The target, an Immunity protein 30 domain-containing protein from Bacillales: MITKLESLITSLKFNEAKALVDRLSINEFEQCILELCFKSESILFYSFIFDMIKEKESALLHYIASIVLSQPLCHIEGAYQAAFFHAKRAVELEDDDVELKEYLLFFNDIPDKLLNDQESKILAEKVIKIKPESQVANKFI

The starting minibinder, 73 residues long: RRRRRRRISMEFAEASPGLLREYRELGIRLERARREGAPPEEVESLYEAKERVKEELIEKLREIREENEREEQ

The site is mostly helical. The binder's opening loop and first helix lie against target Tyr63 and Glu99, its second helix reaches the target loop around Pro72 and His75, and all three of its helices meet target Phe38. Below, residues belong to the binder unless marked as the target's, and the template is the best design so far. All structures and binding effects are computed, with none tested by experiment.

## Positions 8 and 9

What do Ile8→Phe and Ser9→Gly do in the first helix? Predicted affinity is higher, and this becomes the template. The ring trades target Asn27 for target Glu30 and Leu34, while Gly9 hydrogen-bonds through its backbone to target Glu30, Tyr63 and Gln71. Losing the side chain may allow a closer approach, though either swap could carry the gain.

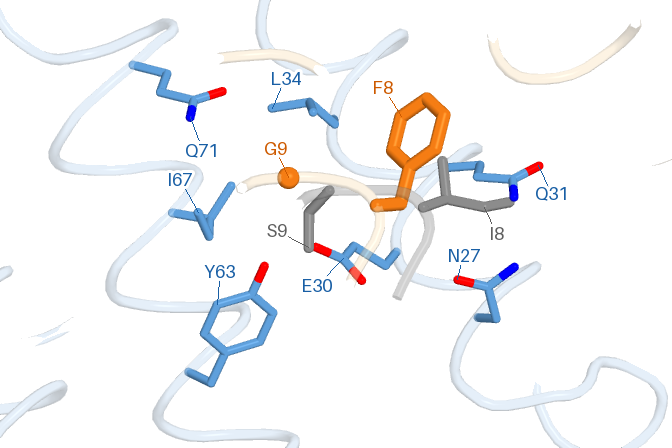
Ile8→Phe and Ser9→Gly, old side chains gray and new orange, with target residues including Glu30, Leu34 and Tyr63 in blue. Here and below, any dashes link polar atoms that lie close in one sampled model; the text follows the consensus of the predictions, so the two can differ.

## Positions 10, 24 and 58

How about Met10→Lys, Arg24→Ile and Ile58→His, one in each helix? The predicted loss is large. The variant cannot be placed reliably, so its contacts are unknown. At stake are Met10's packing against target Tyr63, Arg24's hydrogen bond to target Tyr80, and Ile58's contact with target Phe38.

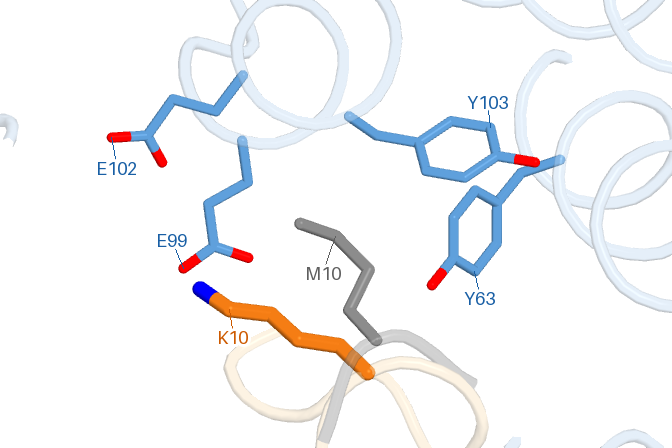
Met10→Lys beside target Tyr63, Glu102 and Tyr103.

## Positions 20 and 65

What follows from Leu20→Phe and Arg65→Asp? This design is expected to be a much weaker binder. Phe20 meets target Phe38 and Gln71 just as leucine does, but Asp65 gives up a salt bridge to target Glu35. Charge reversal and the ring's bulk are both plausible causes.

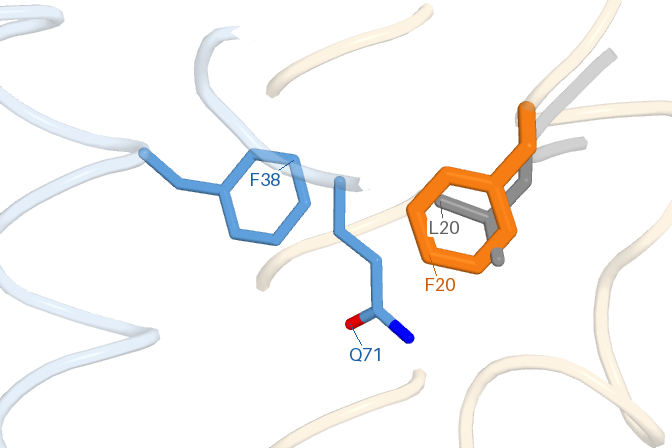
Leu20→Phe with target Phe38 and Gln71.

## Positions 8 and 31

Where do Phe8→Val and Glu31→Arg lead? Predicted affinity is about the same, so the template stays. Valine no longer reaches target Leu34, while Arg31, in the second helix, hydrogen-bonds to the backbone of target His75. The two effects may cancel.

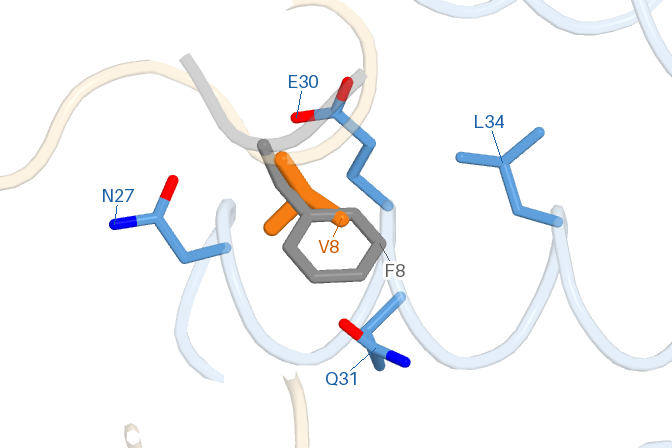
Phe8→Val near target Glu30, Gln31 and Leu34.

## Positions 9 and 24

And Gly9→His with Arg24→Gln? The pair comes out behind in the prediction. Histidine now bonds to target Tyr63 and Gln71 through its side chain, and neighboring Met10 loses target Glu102 and Tyr103, suggesting crowding. Gln24 also gives up target Tyr80.

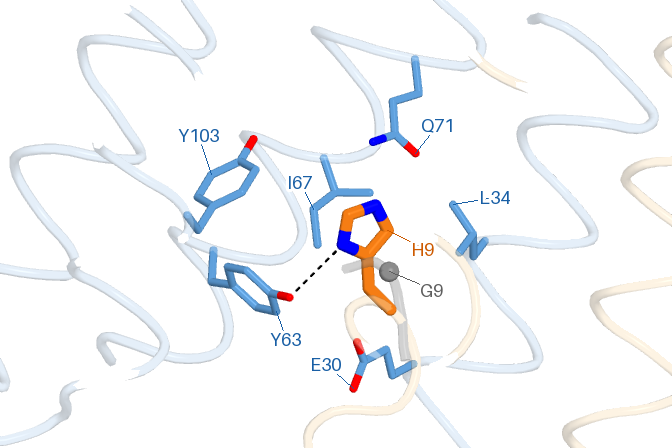
Gly9→His among target Glu30, Tyr63, Ile67 and Gln71.

## Positions 10 and 69

What happens with Met10→Ser and Glu69→Asp? Predicted affinity is lower. Serine hydrogen-bonds to target Tyr63 but lacks methionine's reach across target Glu102 and Tyr103. Position 69 has no lasting contact either way, so lost packing is the likelier cause.

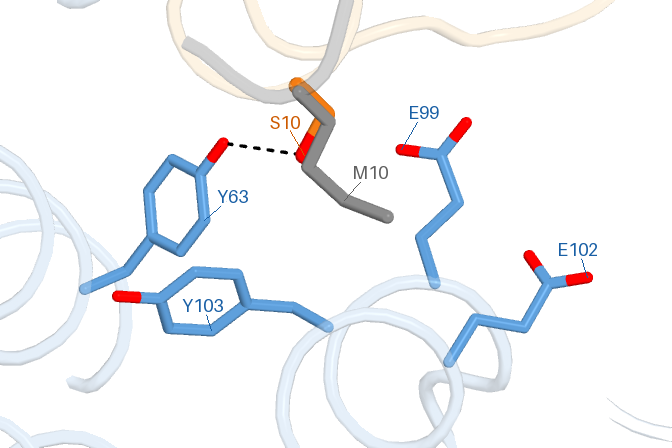
Met10→Ser beside target Tyr63, Glu102 and Tyr103.

## Positions 31 and 54

How do two leucines fare, Glu31→Leu and Lys54→Leu? The design is predicted to bind worse. Leu31 settles against target His75 and Leu54 still touches target Phe38, but lysine's salt bridge to target Glu41 and its bond to the target Lys39 backbone disappear. Nonpolar contact apparently fails to compensate.

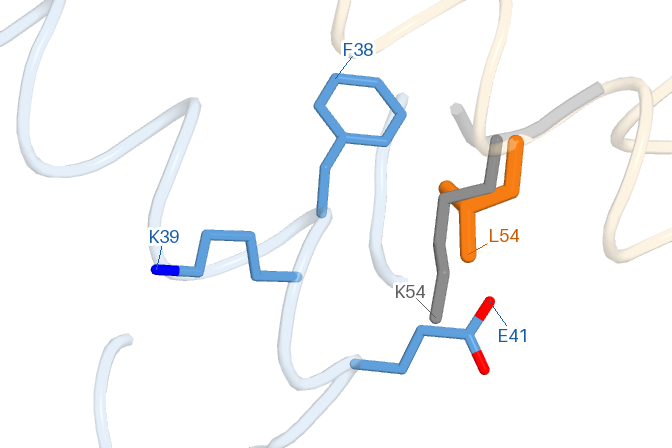
Lys54→Leu with target Phe38, Lys39 and Glu41.

## Positions 50, 54 and 62

What of Lys50→Arg, Lys54→Asn and Arg62→Lys along the third helix? They fall far behind in the prediction. Arg50 keeps the salt bridge to target Glu41, but Asn54 loses its own, and Lys62 only grazes target Glu35. Weaker pairing with both acids probably contributes.

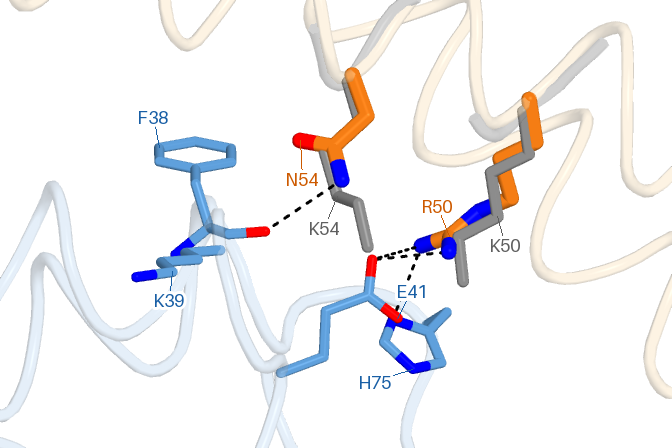
Lys54→Asn and Lys50→Arg near target Phe38, Glu41 and His75.

## Positions 23 and 65

What do Tyr23→Lys and Arg65→Gln bring? The result is a predicted loss. Lys23 preserves much of tyrosine's role and pairs with target Glu41, but misses target Cys74. Neutral Gln65 forfeits the salt bridge to target Glu35, as aspartate does.

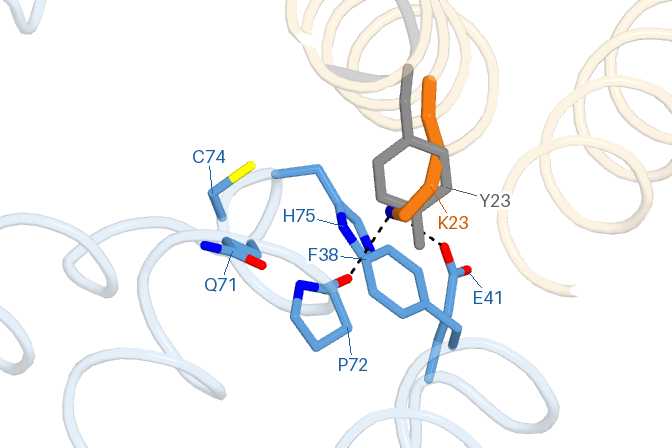
Tyr23→Lys among target Phe38, Glu41, Pro72 and Cys74.

## Positions 27 and 61

How does the template respond to Gly27→Lys and Leu61→Asp? Predicted affinity is far lower, and no dependable binding arrangement emerges. Leu61 normally rests against target Leu34, Glu35 and Phe38, where aspartate would plausibly be both buried and repelled. Lysine might also crowd target His75.

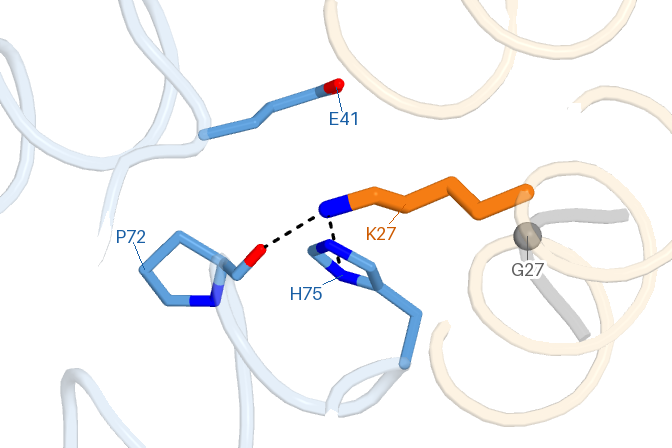
Gly27→Lys near target Glu41, Pro72 and His75.

## Positions 20 and 61

Then what about Leu20→Lys and Leu61→Pro? The prediction is essentially level, and the template stays. Both positions leave target Phe38, but the binder sits differently: Lys20 pairs with target Asp109 and Met10 reaches target Phe106. These contacts may offset the losses, even though proline usually disrupts helices.

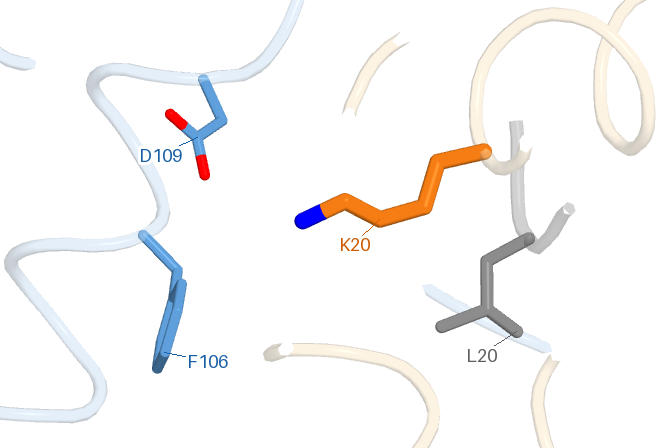
Leu20→Lys with target Phe106 and Asp109, the old binder overlaid on the new pose.

## Positions 20, 54 and 61

Where do Leu20→Val, Lys54→Tyr and Leu61→Val land? The design is predicted to bind far worse, with no trustworthy placement to explain why. All three original residues touch target Phe38, and valine is shorter than leucine and less suited to helices, so that packing may suffer.

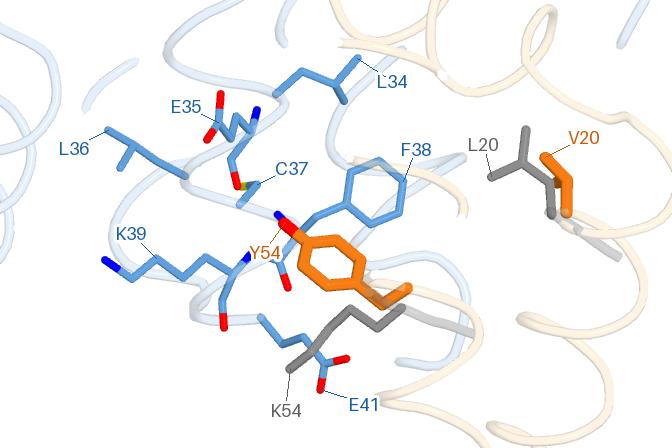
Lys54→Tyr and Leu20→Val near target Phe38 and Glu41, the variant overlaid on the template's pose.

## Positions 8, 9 and 24

What comes of Phe8→Lys, Gly9→Asn and Arg24→Met? A much weaker binder is expected. The binder shifts, taking positions 8 and 9 toward target Glu99 and Met24 to target Phe106. Glycine's backbone bonds and arginine's bond to target Tyr80 vanish, apparently without adequate replacement.

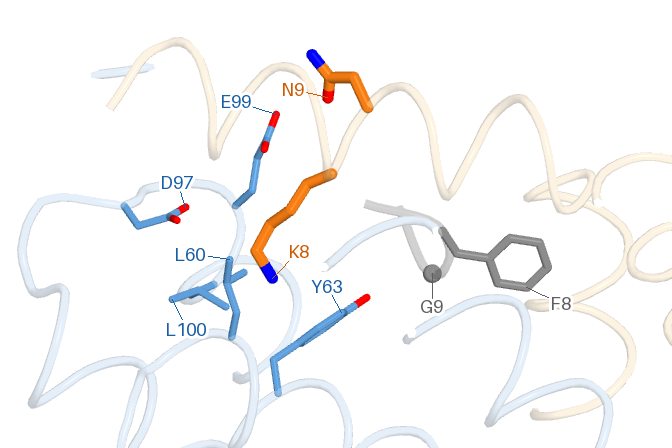
Gly9→Asn and Phe8→Lys near target Tyr63 and Glu99, the old binder overlaid on the new pose.

## Positions 3, 7 and 62

How about Arg3→Glu, Arg7→Met and Arg62→Tyr? This is a predicted gain, and all three enter the template. In the opening loop, Met7 lies against target Tyr63, Glu99 and Leu100. Arg7's salt bridges go, but Arg5 picks up target Asp97. On the third helix, Tyr62 replaces a salt bridge with hydrogen bonds to target Glu35 and Lys39. Glu3 makes no lasting contact, and no single swap can claim the credit.

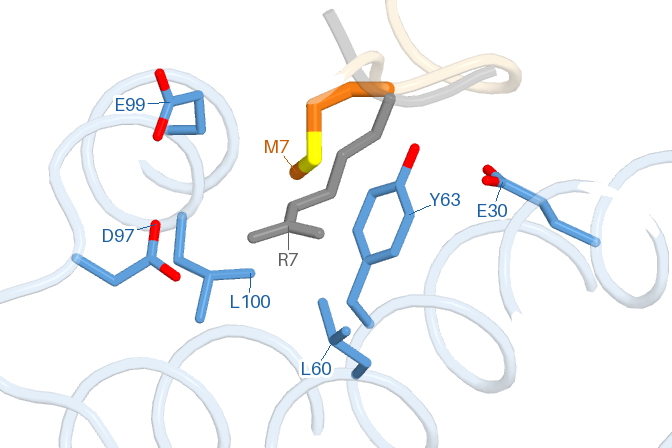
Arg7→Met among target Tyr63, Asp97, Glu99 and Leu100.

## Positions 7, 13 and 61

What if Met7→Arg accompanies Ala13→Leu and Leu61→Met? Predicted affinity is lower. Arg7 regains its salt bridges to target Asp97 and Glu99 as Arg5 loses its own. Leu13 adds packing against target Tyr103 and Phe106, and Met61 keeps leucine's partners. The contacts do not clearly explain this result.

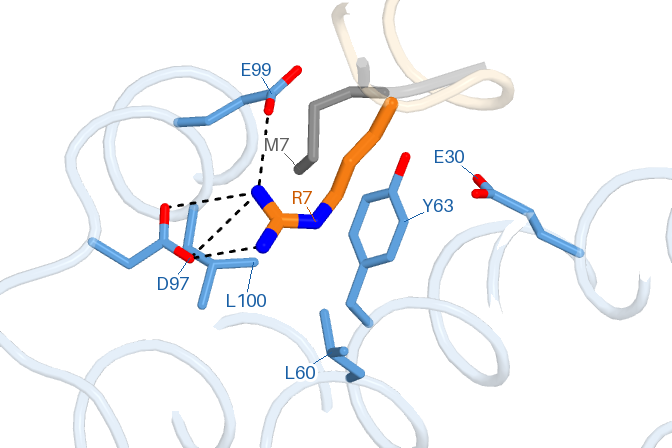
Met7→Arg among target Leu60, Tyr63, Asp97 and Glu99.

## Positions 4 and 54

What is the effect of Arg4→Lys and Lys54→Glu? The variant comes out behind in the prediction. Lys4 has no steady partner, while Glu54 puts a negative charge beside target Glu41. Turning attraction into repulsion is the likely cost.

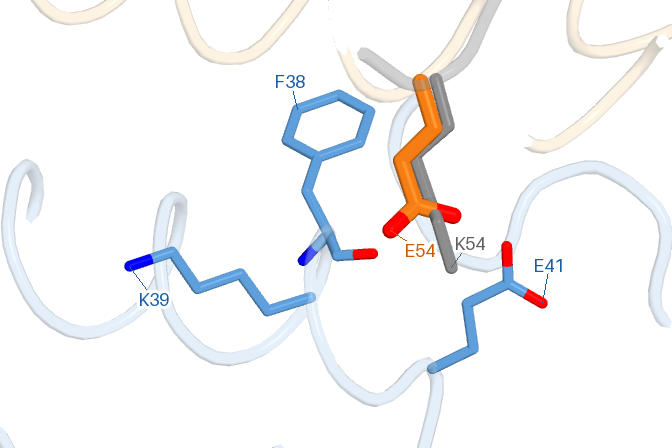
Lys54→Glu with target Phe38, Lys39 and Glu41.

## What the target favors

The best design carries Arg3→Glu, Arg7→Met, Ile8→Phe, Ser9→Gly and Arg62→Tyr. Its interface is modeled with confidence, and it is predicted to bind far better than the start.

Its sequence: RRERRRMFGMEFAEASPGLLREYRELGIRLERARREGAPPEEVESLYEAKERVKEELIEKLYEIREENEREEQ

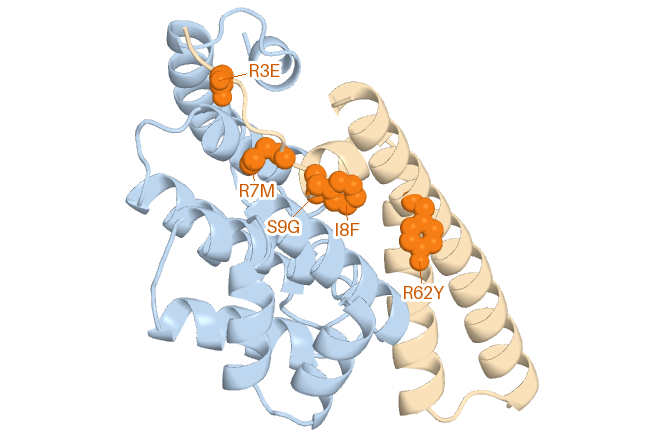
The final complex, target pale blue and binder pale orange, with side chains changed from the start as orange spheres.

Because the swaps come in groups, preferences at single positions remain inferences. Around target Tyr63, the predictions favor long nonpolar side chains at 7 and 10, with glycine at 9 offering its backbone. Position 8 suits a hydrophobic residue, not necessarily an aromatic one.

Around target Phe38, they favor the nonpolar surfaces of Phe12, Leu20, Tyr23, Leu57, Ile58 and Leu61, although one rearranged design manages without Leu20 and Leu61. Polar partners complete the interface: Lys50 and Lys54 for target Glu41, Tyr62 and Arg65 for target Glu35, and Arg24 for target Tyr80.

The predictions disfavor combinations that enlarge position 9, shorten 10, replace Arg24, put an acid at 61, or remove the positive charge at 54 or 65.